Client: The target is a tetratricopeptide SHNi-TPR domain-containing protein from Pseudoalteromonas, possibly one domain of it.

Target sequence: MALIEQPESSIDTPLEYALAPWQYAIKTGNHAFQHGQFDSARDKYQSALNLAGHLLERFVKSEASDEQLTAIEHCCPALVVAAHNLADCFLALSKPERACQQLIEVHTAILHLVENASIEIVEIACHHLHKTRQELINFASCHPHLPELIEQVNMAMEGGFNRPHIVH

Starting antibody Fv, each chain numbered sequentially: VH: EVQLQQSGPELVKPGASVKVSCKASGYTFADYLMYWVKQSHGKSLEWIGYIIVVLDLTSYNQKFKGKATLTVDKSSSTAFMHLNSLTSEDSAVYYCARGMSYLKDNRDYWGQGTSVTVSS VL: DIVLTQSPASLAVSLGQRATISCKASQSVLDNGRNRLNWYQQKPGQPPKLLIYAASNRASAIPARFSGSGSGTDFTLNIHPVQEEDAATYYCQQYYTRPLTFGGGTKLEIK

Co-folded model of the target and the binder:
């Protein structure tokens, strides 16, 4: 769950320092979640999500380089993991509307990269669409009694080129 | 271990259609873009388009809109290119190619090519 | 559409010498500090094979004798020392904007 997607030897010191607070938030959030402390876990995962989102936005806007691509390769999964863990917390807190919102928002954020970034970033982002799409499908299948949320999931999954983006 | 196996040669008459297949193995099909490329005899390469497999969503070279239709069958890990209303100008070798994996390997993978010959 | 013009159309180079292939783009392919230009090798009866991406980065498992340079509109592929297996046609390709386009090719022969 709280795994970095790349081998440890590929993380440069500046990127490692930038992601250290994310790693701490995920680790402590997972501990809280395993002990049923869902309010605490939620707050930790929200912090991780906010950090990953800010880092991803900054790196996407930075000078194009292999270093930029490496940073995006780490930040995309960091964003997805934090969002999905946060959604799990909302489900444990009996807030399926909030869980649905998080799943849609992270899927839409990755779609935004596919529609608006260079082809090299698009190729990175596509590796994560399978996970964000599958989690939306899983949510809908587990909540057949919530038709308005299922409709929102279906609308989000119909996204593609030229569709408006939903940004936080 | 990554392989793209294309369907065999096609000899067809003008006005017919052809569907070229590209079966992927050795990787997660939905995680990548699939590119299609045309190479006419003795000429350079032309990009036809790509498909974002996970979304079933295409981007076409305007020159090939109306001529080529790109689709996928995720359950069989197979990409397809349909060419309609064939003319002698469509005679070429057609390639599928997987998008590059920057994270794991900075290497491309291509199918072996499918020869399409349109004869009157 | 960005037109890529390669020169020469063909060249013959002695074993062990240097082959130099030029690619000129009709407009700059430099995007935010990154030159979006690839080089491919194609041997007869085979699909293309990526050699160089982003103008100067060697793809995986490509020998160091292949090097790319240039920026903006002017790019060069160098092969040194040329070996027998390097007899092929070489293509530049831009991925700066759609449609993706290829150069006309340069045929390298070993004399």
């Amino acid at each position: 769950m709280a795994l970095i997607e790349q081998p440890e030897s590929s993380i440069d010191t500046p990127l490692e320092y930038a992601l250290a607070p994310w790693q701490y938030a995920i680790k402590t959030g997972n501990h809280a979640f395993q002990h049923g402390q869902f309010d605490s876990a939620r707050d930790k995962y929200q912090s991780a999500l906010n950090l990953a989102g800010h880092l991803l936005e900054r790196f996407v806007k930075s000078e194009a380089s292999d270093e930029q691509l490496t940073a995006i390769e780490h930040c995309c999964p960091a964003l997805v993991v934090a969002a999905h863990n946060l959604a799990d917390c909302f489900l444990a807190l009996s807030k399926p509307e909030r869980a649905c919102q998080q799943l849609i928002e992270v899927h839409t954020a990755i779609l935004h990269l596919v529609e608006n970034a260079s082809i090299e970033i698009v190729e990175i982002a596509c590796h994560h669409l399978h996970k964000t799409r599958q989690e939306l499908i899983n949510f809908a299948s587990c909540h057949p009694h919530l038709p308005e949320l299922i409709e929102q999931v279906n609308m989000a999954m119909e996204g593609g080129f030229n569709r408006p983006h939903i940004v936080h | 271990e990554v392989q793209l196996q294309q369907s065999g040669p096609e000899l067809v008459k003008p006005g017919a259609s052809v569907k070229v297949s590209c079966k992927a193995s050795g990787y997660t099909f939905a995680d990548y873009l699939m590119y299609w490329v045309k190479q006419s005899h003795g000429k350079s390469l032309e990009w036809i388009g790509y498909i974002i497999v996970v979304l079933d969503l295409t981007s076409y070279n305007q020159k090939f809109k109306g001529k080529a239709t790109l689709t996928v069958d995720k359950s069989s890990s197979t990409a397809f290119m349909h060419l309609n209303s064939l003319t002698s100008e469509d005679s070429a070798v057609y390639y599928c190619a997987r998008g590059m994996s920057y994270l794991k390997d900075n290497r491309d993978y291509w199918g072996q090519g499918t020869s399409v010959t349109v004869s009157s | 559409d960005i037109v890529l013009t390669q020169s020469p159309a063909s060249l013959a180079v002695s074993l062990g010498q240097r082959a130099t292939i030029s690619c000129k783009a009709s407009q700059s392919v430099l995007d935010n500090g990154r030159n979006r230009l690839n080089w491919y090798q194609q041997k007869p009866g085979q699909p293309p094979k990526l050699l160089i991406y982003a103008a100067s980065n060697r793809a995986s498992a490509i020998p160091a004798r292949f090097s790319g340079s240039g920026s903006g509109t002017d790019f060069t592929l160098n092969i040194h020392p040329v070996q027998e297996e390097d007899a092929a046609t070489y293509y530049c390709q831009q991925y700066y904007t759609r449609p993706l386009t290829f150069g006309g090719g340069t045929k390298l022969e070993i004399k």

Consultant: All structures and binding effects here are computed rather than measured, and may be mistaken.

Client: The first round is L:R34F, in CDR-L1. Taking H: and L: as the heavy and light chains and unprefixed residues as the target's, the arginine touches A64 and salt-bridges D66 and E120.

Consultant: That swap is far inferior by the score, so the start remains the current lead. No reliable pose emerges, probably because a bulky, uncharged ring suits those two acids poorly.

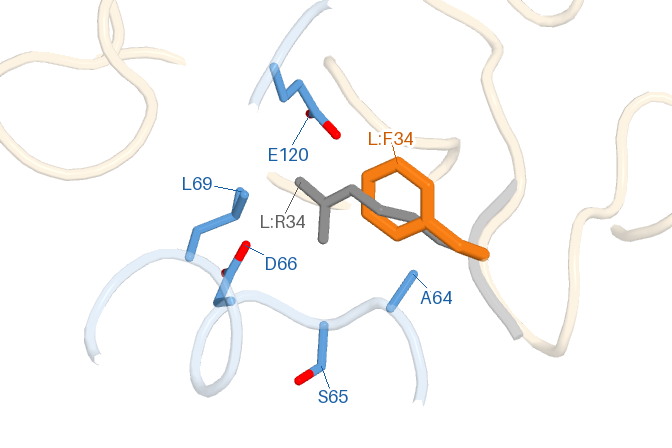
L:R34F overlaid on the earlier pose near D66 and E120, with the old side chain gray, the new orange and target residues blue. Here and below, any dashes link polar atoms that lie close in one sampled model; the text counts only contacts that most of the models share.

Client: What about H:Y32L + L:G33L? The CDR-H1 tyrosine rests against H127, and the CDR-L1 glycine grazes E63 and A64.

Consultant: The pair is computed to be unfavorable, and the binding mode is uncertain. Losing the ring or crowding the glycine's spot could be responsible.

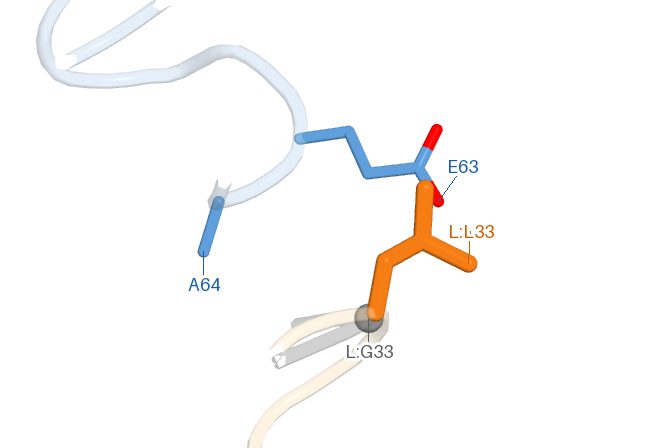
L:G33L overlaid on the earlier pose beside E63 and A64.

Client: And H:L57V + L:R34I + L:Y95K? H:L57 touches G160 and F161, L:R34 bridges D66 and E120, and L:Y95 contacts I119 and hydrogen-bonds E120.

Consultant: The score is about level, so the lead stays. The antibody repositions: valine keeps F161, isoleucine meets Q68, and lysine salt-bridges E123. That new bridge may offset the lost ones.

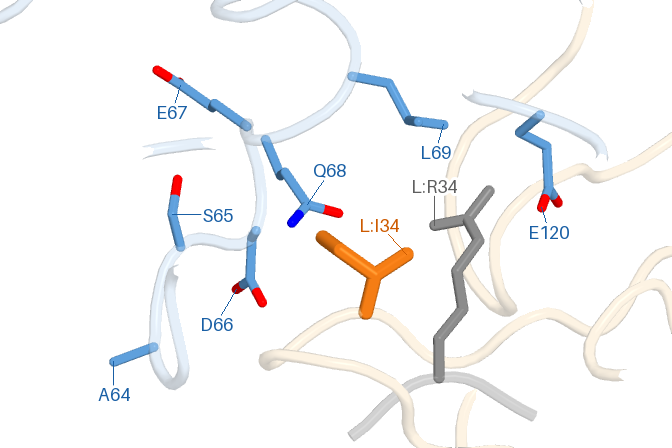
L:R34I near D66, Q68 and E120.

Client: In CDR-H3, H:L103 lies against E73, while H:K104 has no lasting contact. How does H:L103P + H:K104E fare?

Consultant: It is superior by the score and becomes the current lead. Proline keeps E73, glutamate makes no consistent contact, and L:N32 settles against A64. Proline may stiffen the loop, but neither swap is isolated.

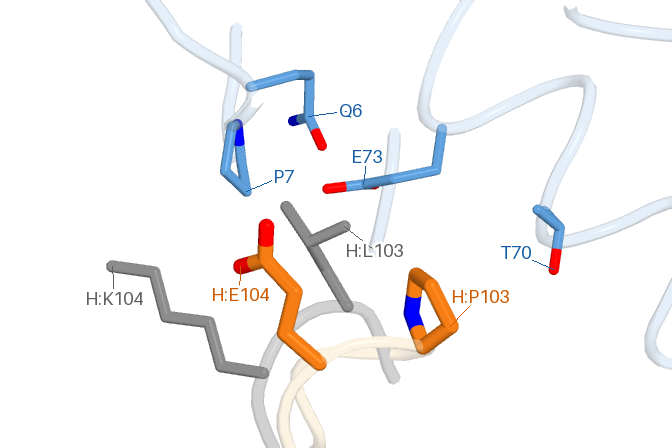
H:L103P + H:K104E near T70 and E73.

Client: Consider H:Y32N + L:N32D + L:R36N. H:Y32 now only brushes H127, L:N32 hydrogen-bonds the S62 and A64 backbone, and L:R36 salt-bridges E120.

Consultant: This is computed to be strongly unfavorable. Those hydrogen bonds, the bridge and the H127 contact all go. The new aspartate also sits against E63, where repulsion is plausible.

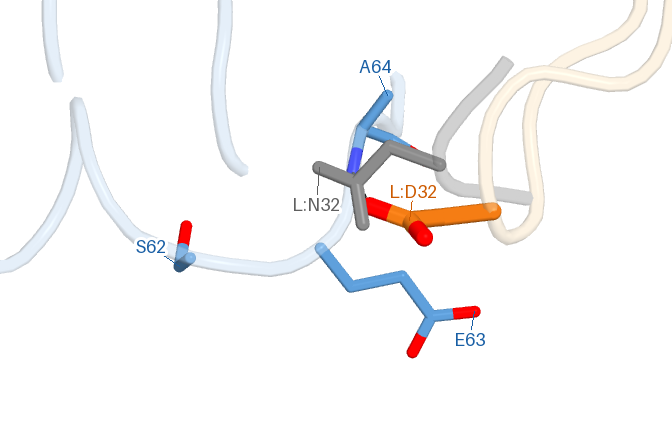
L:N32D beside S62, E63 and A64.

Client: What does H:L55I do? This CDR-H2 leucine nestles against L111, L129 and F161.

Consultant: It is computed to be roughly neutral and is not kept. Isoleucine retains only L129, so the hydrophobic patch seems to tolerate a different shape.

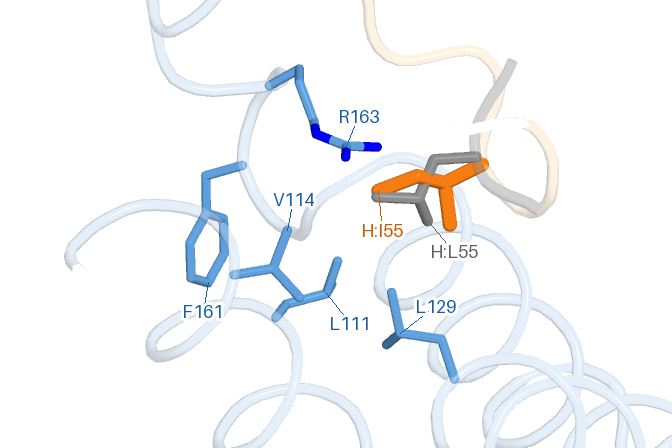
H:L55I near L111, L129 and F161.

Client: Nearby, H:L57 leans on F161. What about H:L57G?

Consultant: By the score, glycine is superior, giving a new lead. It hardly reaches F161, so contacts don't explain the gain; backbone freedom might.

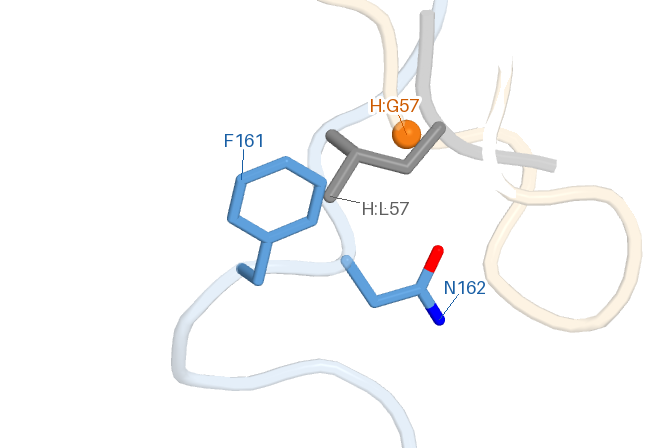
H:L57G beside F161 and N162.

Client: How about H:A30L + H:N106R? The CDR-H1 alanine skims H130, and the CDR-H3 asparagine has no regular partner.

Consultant: The pair is computed to be favorable and joins the lead. Leucine lies against H130, and arginine salt-bridges D66. Added nonpolar contact and charge pairing could both contribute.

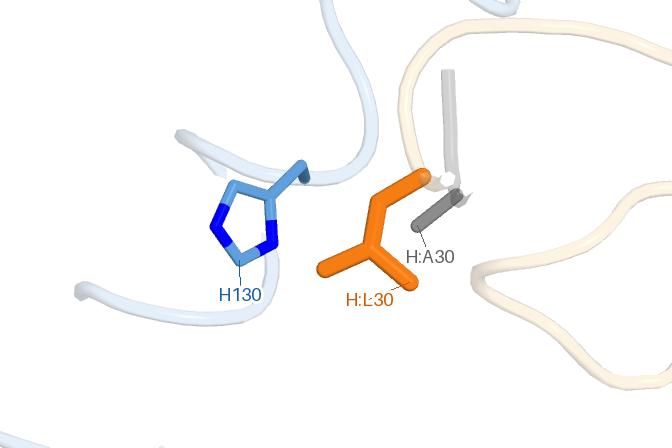
H:A30L beside H130.

Client: H:Y102 in CDR-H3 now touches L69, E120 and I124 and hydrogen-bonds E123. What happens with H:Y102Q?

Consultant: The score hardly moves, and tyrosine stays. Glutamine merely grazes E73, but H:P103 picks up L69 and H:D31 picks up H127, perhaps compensating.

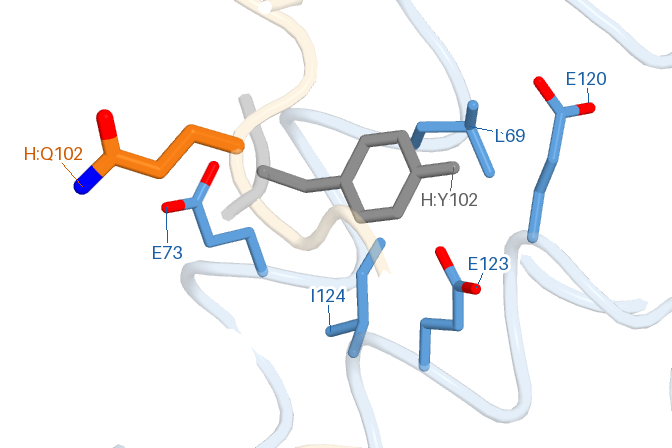
H:Y102Q near L69, E73, E123 and I124.

Client: And H:G99N + L:N57R + L:L100Y? H:G99 brushes E123, L:N57 in CDR-L2 hydrogen-bonds D66, and L:L100 in CDR-L3 holds no stable contact.

Consultant: Together they are superior by the score, and all three carry forward. Arginine salt-bridges D66, tyrosine reaches I119, and asparagine still only brushes E123. The first two look the likelier contributors, though that is inference.

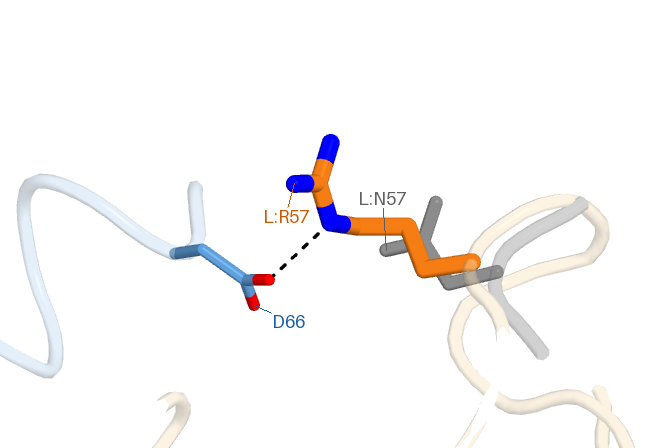
L:N57R beside D66.

Client: What of H:Y32L + L:Y53R? H:Y32 contacts H127, and the framework residue L:Y53 hydrogen-bonds D66.

Consultant: The result is inferior by the score. Arginine bridges D66, but leucine loses H127. With L:R34 and L:R57 already serving D66, another positive charge may add little.

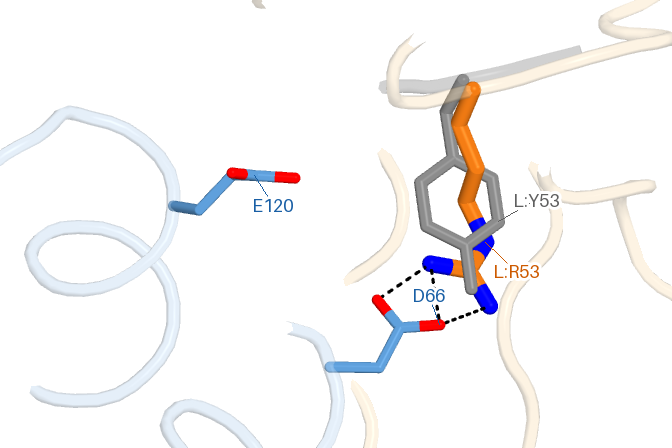
L:Y53R near D66 and E120.

Client: Take H:R106N + L:R57K. In the current lead, H:R106 salt-bridges E120 and L:R57 salt-bridges D66.

Consultant: These are computed to be unfavorable. Lysine preserves the D66 bridge while asparagine disengages, so the missing E120 bridge is the likelier cost.

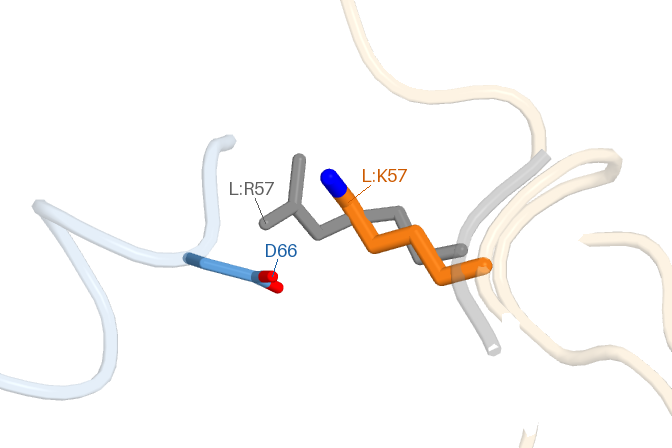
L:R57K beside D66.

Client: H:L30 sits against H130, and L:Y100 against I119. How does H:L30F + L:Y100H compare?

Consultant: By the score it is inferior. Phenylalanine keeps H130, but histidine scarcely meets I119, suggesting that the smaller, more polar ring covers it less well.

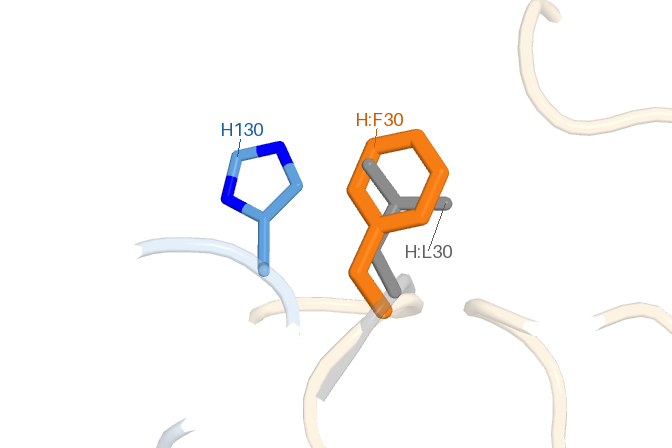
H:L30F beside H130.

Client: And H:T58L + H:S101M + L:Y100V? H:T58 skims F161 and R163, H:S101 hydrogen-bonds E123 through backbone and side chain, and L:Y100 covers I119.

Consultant: The computed effect is very unfavorable. Methionine touches E123 without either hydrogen bond, valine loses I119, and leucine only grazes N162 and P164. The first two losses probably matter most.

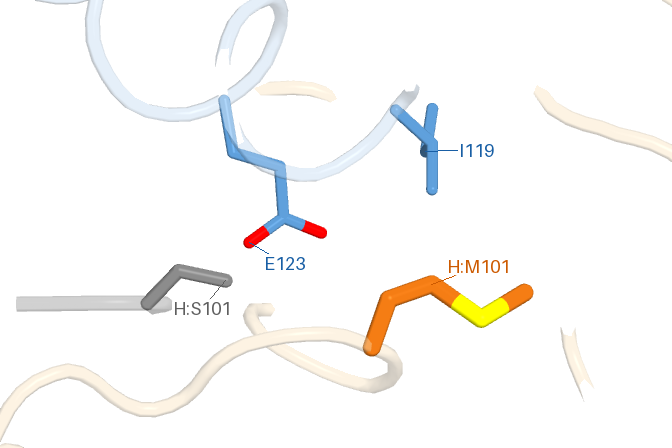
H:S101M near I119 and E123, with the old binder overlaid on the new pose.

Client: What about H:D31L + H:Y32H + L:R36I? Both heavy-chain residues touch H127, and L:R36 bridges E120.

Consultant: That set is inferior by the score. Leucine adds H130, but histidine has little hold on H127 and isoleucine cannot pair with E120's charge. Those losses seem to outweigh the addition.

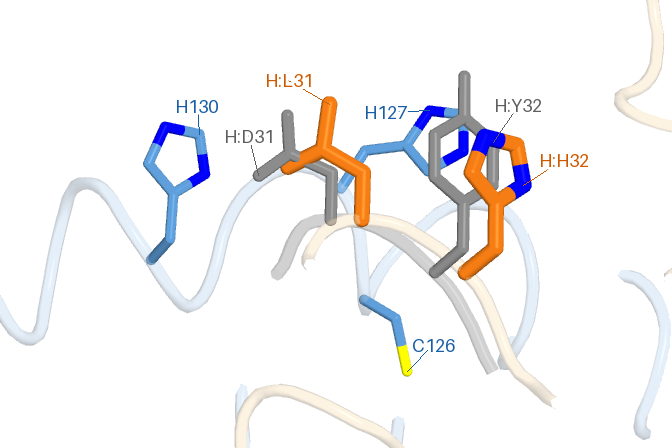
H:D31L + H:Y32H near C126, H127 and H130.

Client: Consider H:I52N + H:G57W + L:R36N. H:I52 in CDR-H2 contacts C126 and F161, H:G57 brushes F161, and L:R36 bridges E120.

Consultant: It is far inferior by the score. The antibody docks differently, with tryptophan against P147, I150, E151 and N154, and H:N52 hydrogen-bonding N154. These contacts apparently cannot replace the lost hydrophobic packing and E120 bridge.

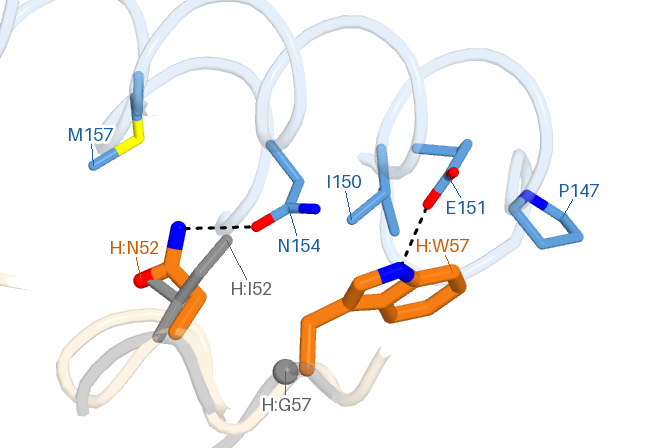
H:G57W + H:I52N near I150, E151 and N154, with the old binder overlaid on the new pose.

Client: And H:Y102F + L:R36K? The tyrosine now rests on E73, and the arginine bridges E120.

Consultant: The pair is computed to be about neutral and is not adopted. Phenylalanine meets D66, L69 and T70, while lysine keeps the bridge. Positive charge seems to be what counts at L:36.

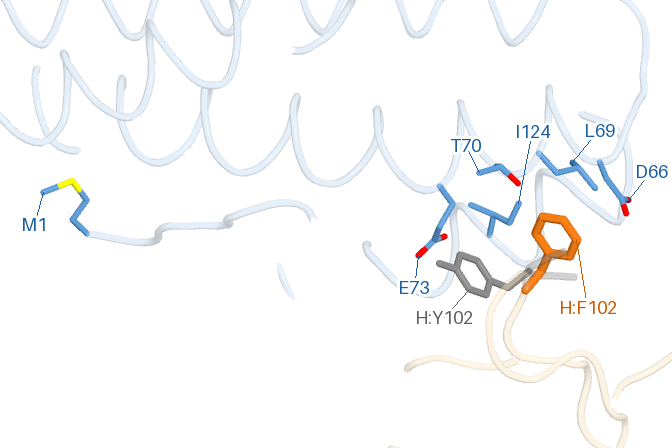
H:Y102F near D66, L69, T70 and E73.

Client: Which design is best overall?

Consultant: The current lead, with H:A30L + H:L57G + H:G99N + H:L103P + H:K104E + H:N106R + L:N57R + L:L100Y. It is far superior to the start by the score, and its interface is confidently predicted.

Its sequences: VH: EVQLQQSGPELVKPGASVKVSCKASGYTFLDYLMYWVKQSHGKSLEWIGYIIVVLDGTSYNQKFKGKATLTVDKSSSTAFMHLNSLTSEDSAVYYCARNMSYPEDRRDYWGQGTSVTVSS VL: DIVLTQSPASLAVSLGQRATISCKASQSVLDNGRNRLNWYQQKPGQPPKLLIYAASRRASAIPARFSGSGSGTDFTLNIHPVQEEDAATYYCQQYYTRPYTFGGGTKLEIK

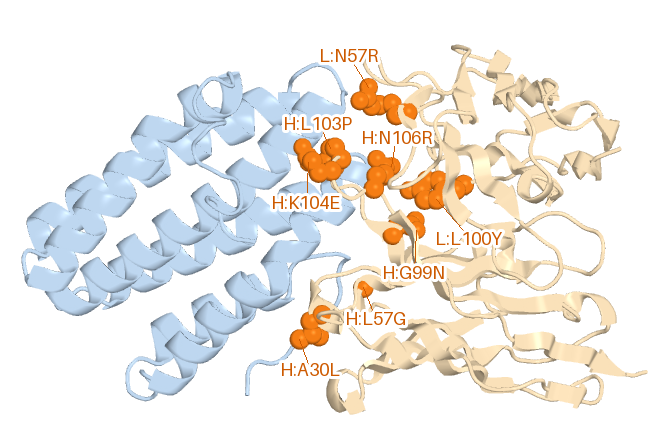
The final complex, with the target pale blue, the binder pale orange and changed side chains as orange spheres.

Client: So what does this target want from a binder?

Consultant: The predictions favor positive side chains facing D66 and E120, at L:34, L:36, L:57 and H:106. They favor hydrogen-bond partners for E123, from H:Y35 and H:S101, and for the backbone at S62 and A64, from L:N32. Tyrosines at L:95 and L:100 cover I119, and H:Y32 meets H127. Aliphatic side chains suit H:30 against H130, and H:52, H:54 and H:55 against the patch of L111, C126, L129 and F161. Glycine is preferred at H:57, proline fits H:103, and H:102 is tolerant.

They disfavor phenylalanine at L:34. Since the other setbacks involve combined swaps, the remaining cautions are less certain: avoid uncharged residues at L:36 and H:106, an acid beside E63, bulk at H:57 or H:101, and replacing H:Y32 or L:Y100 with something smaller.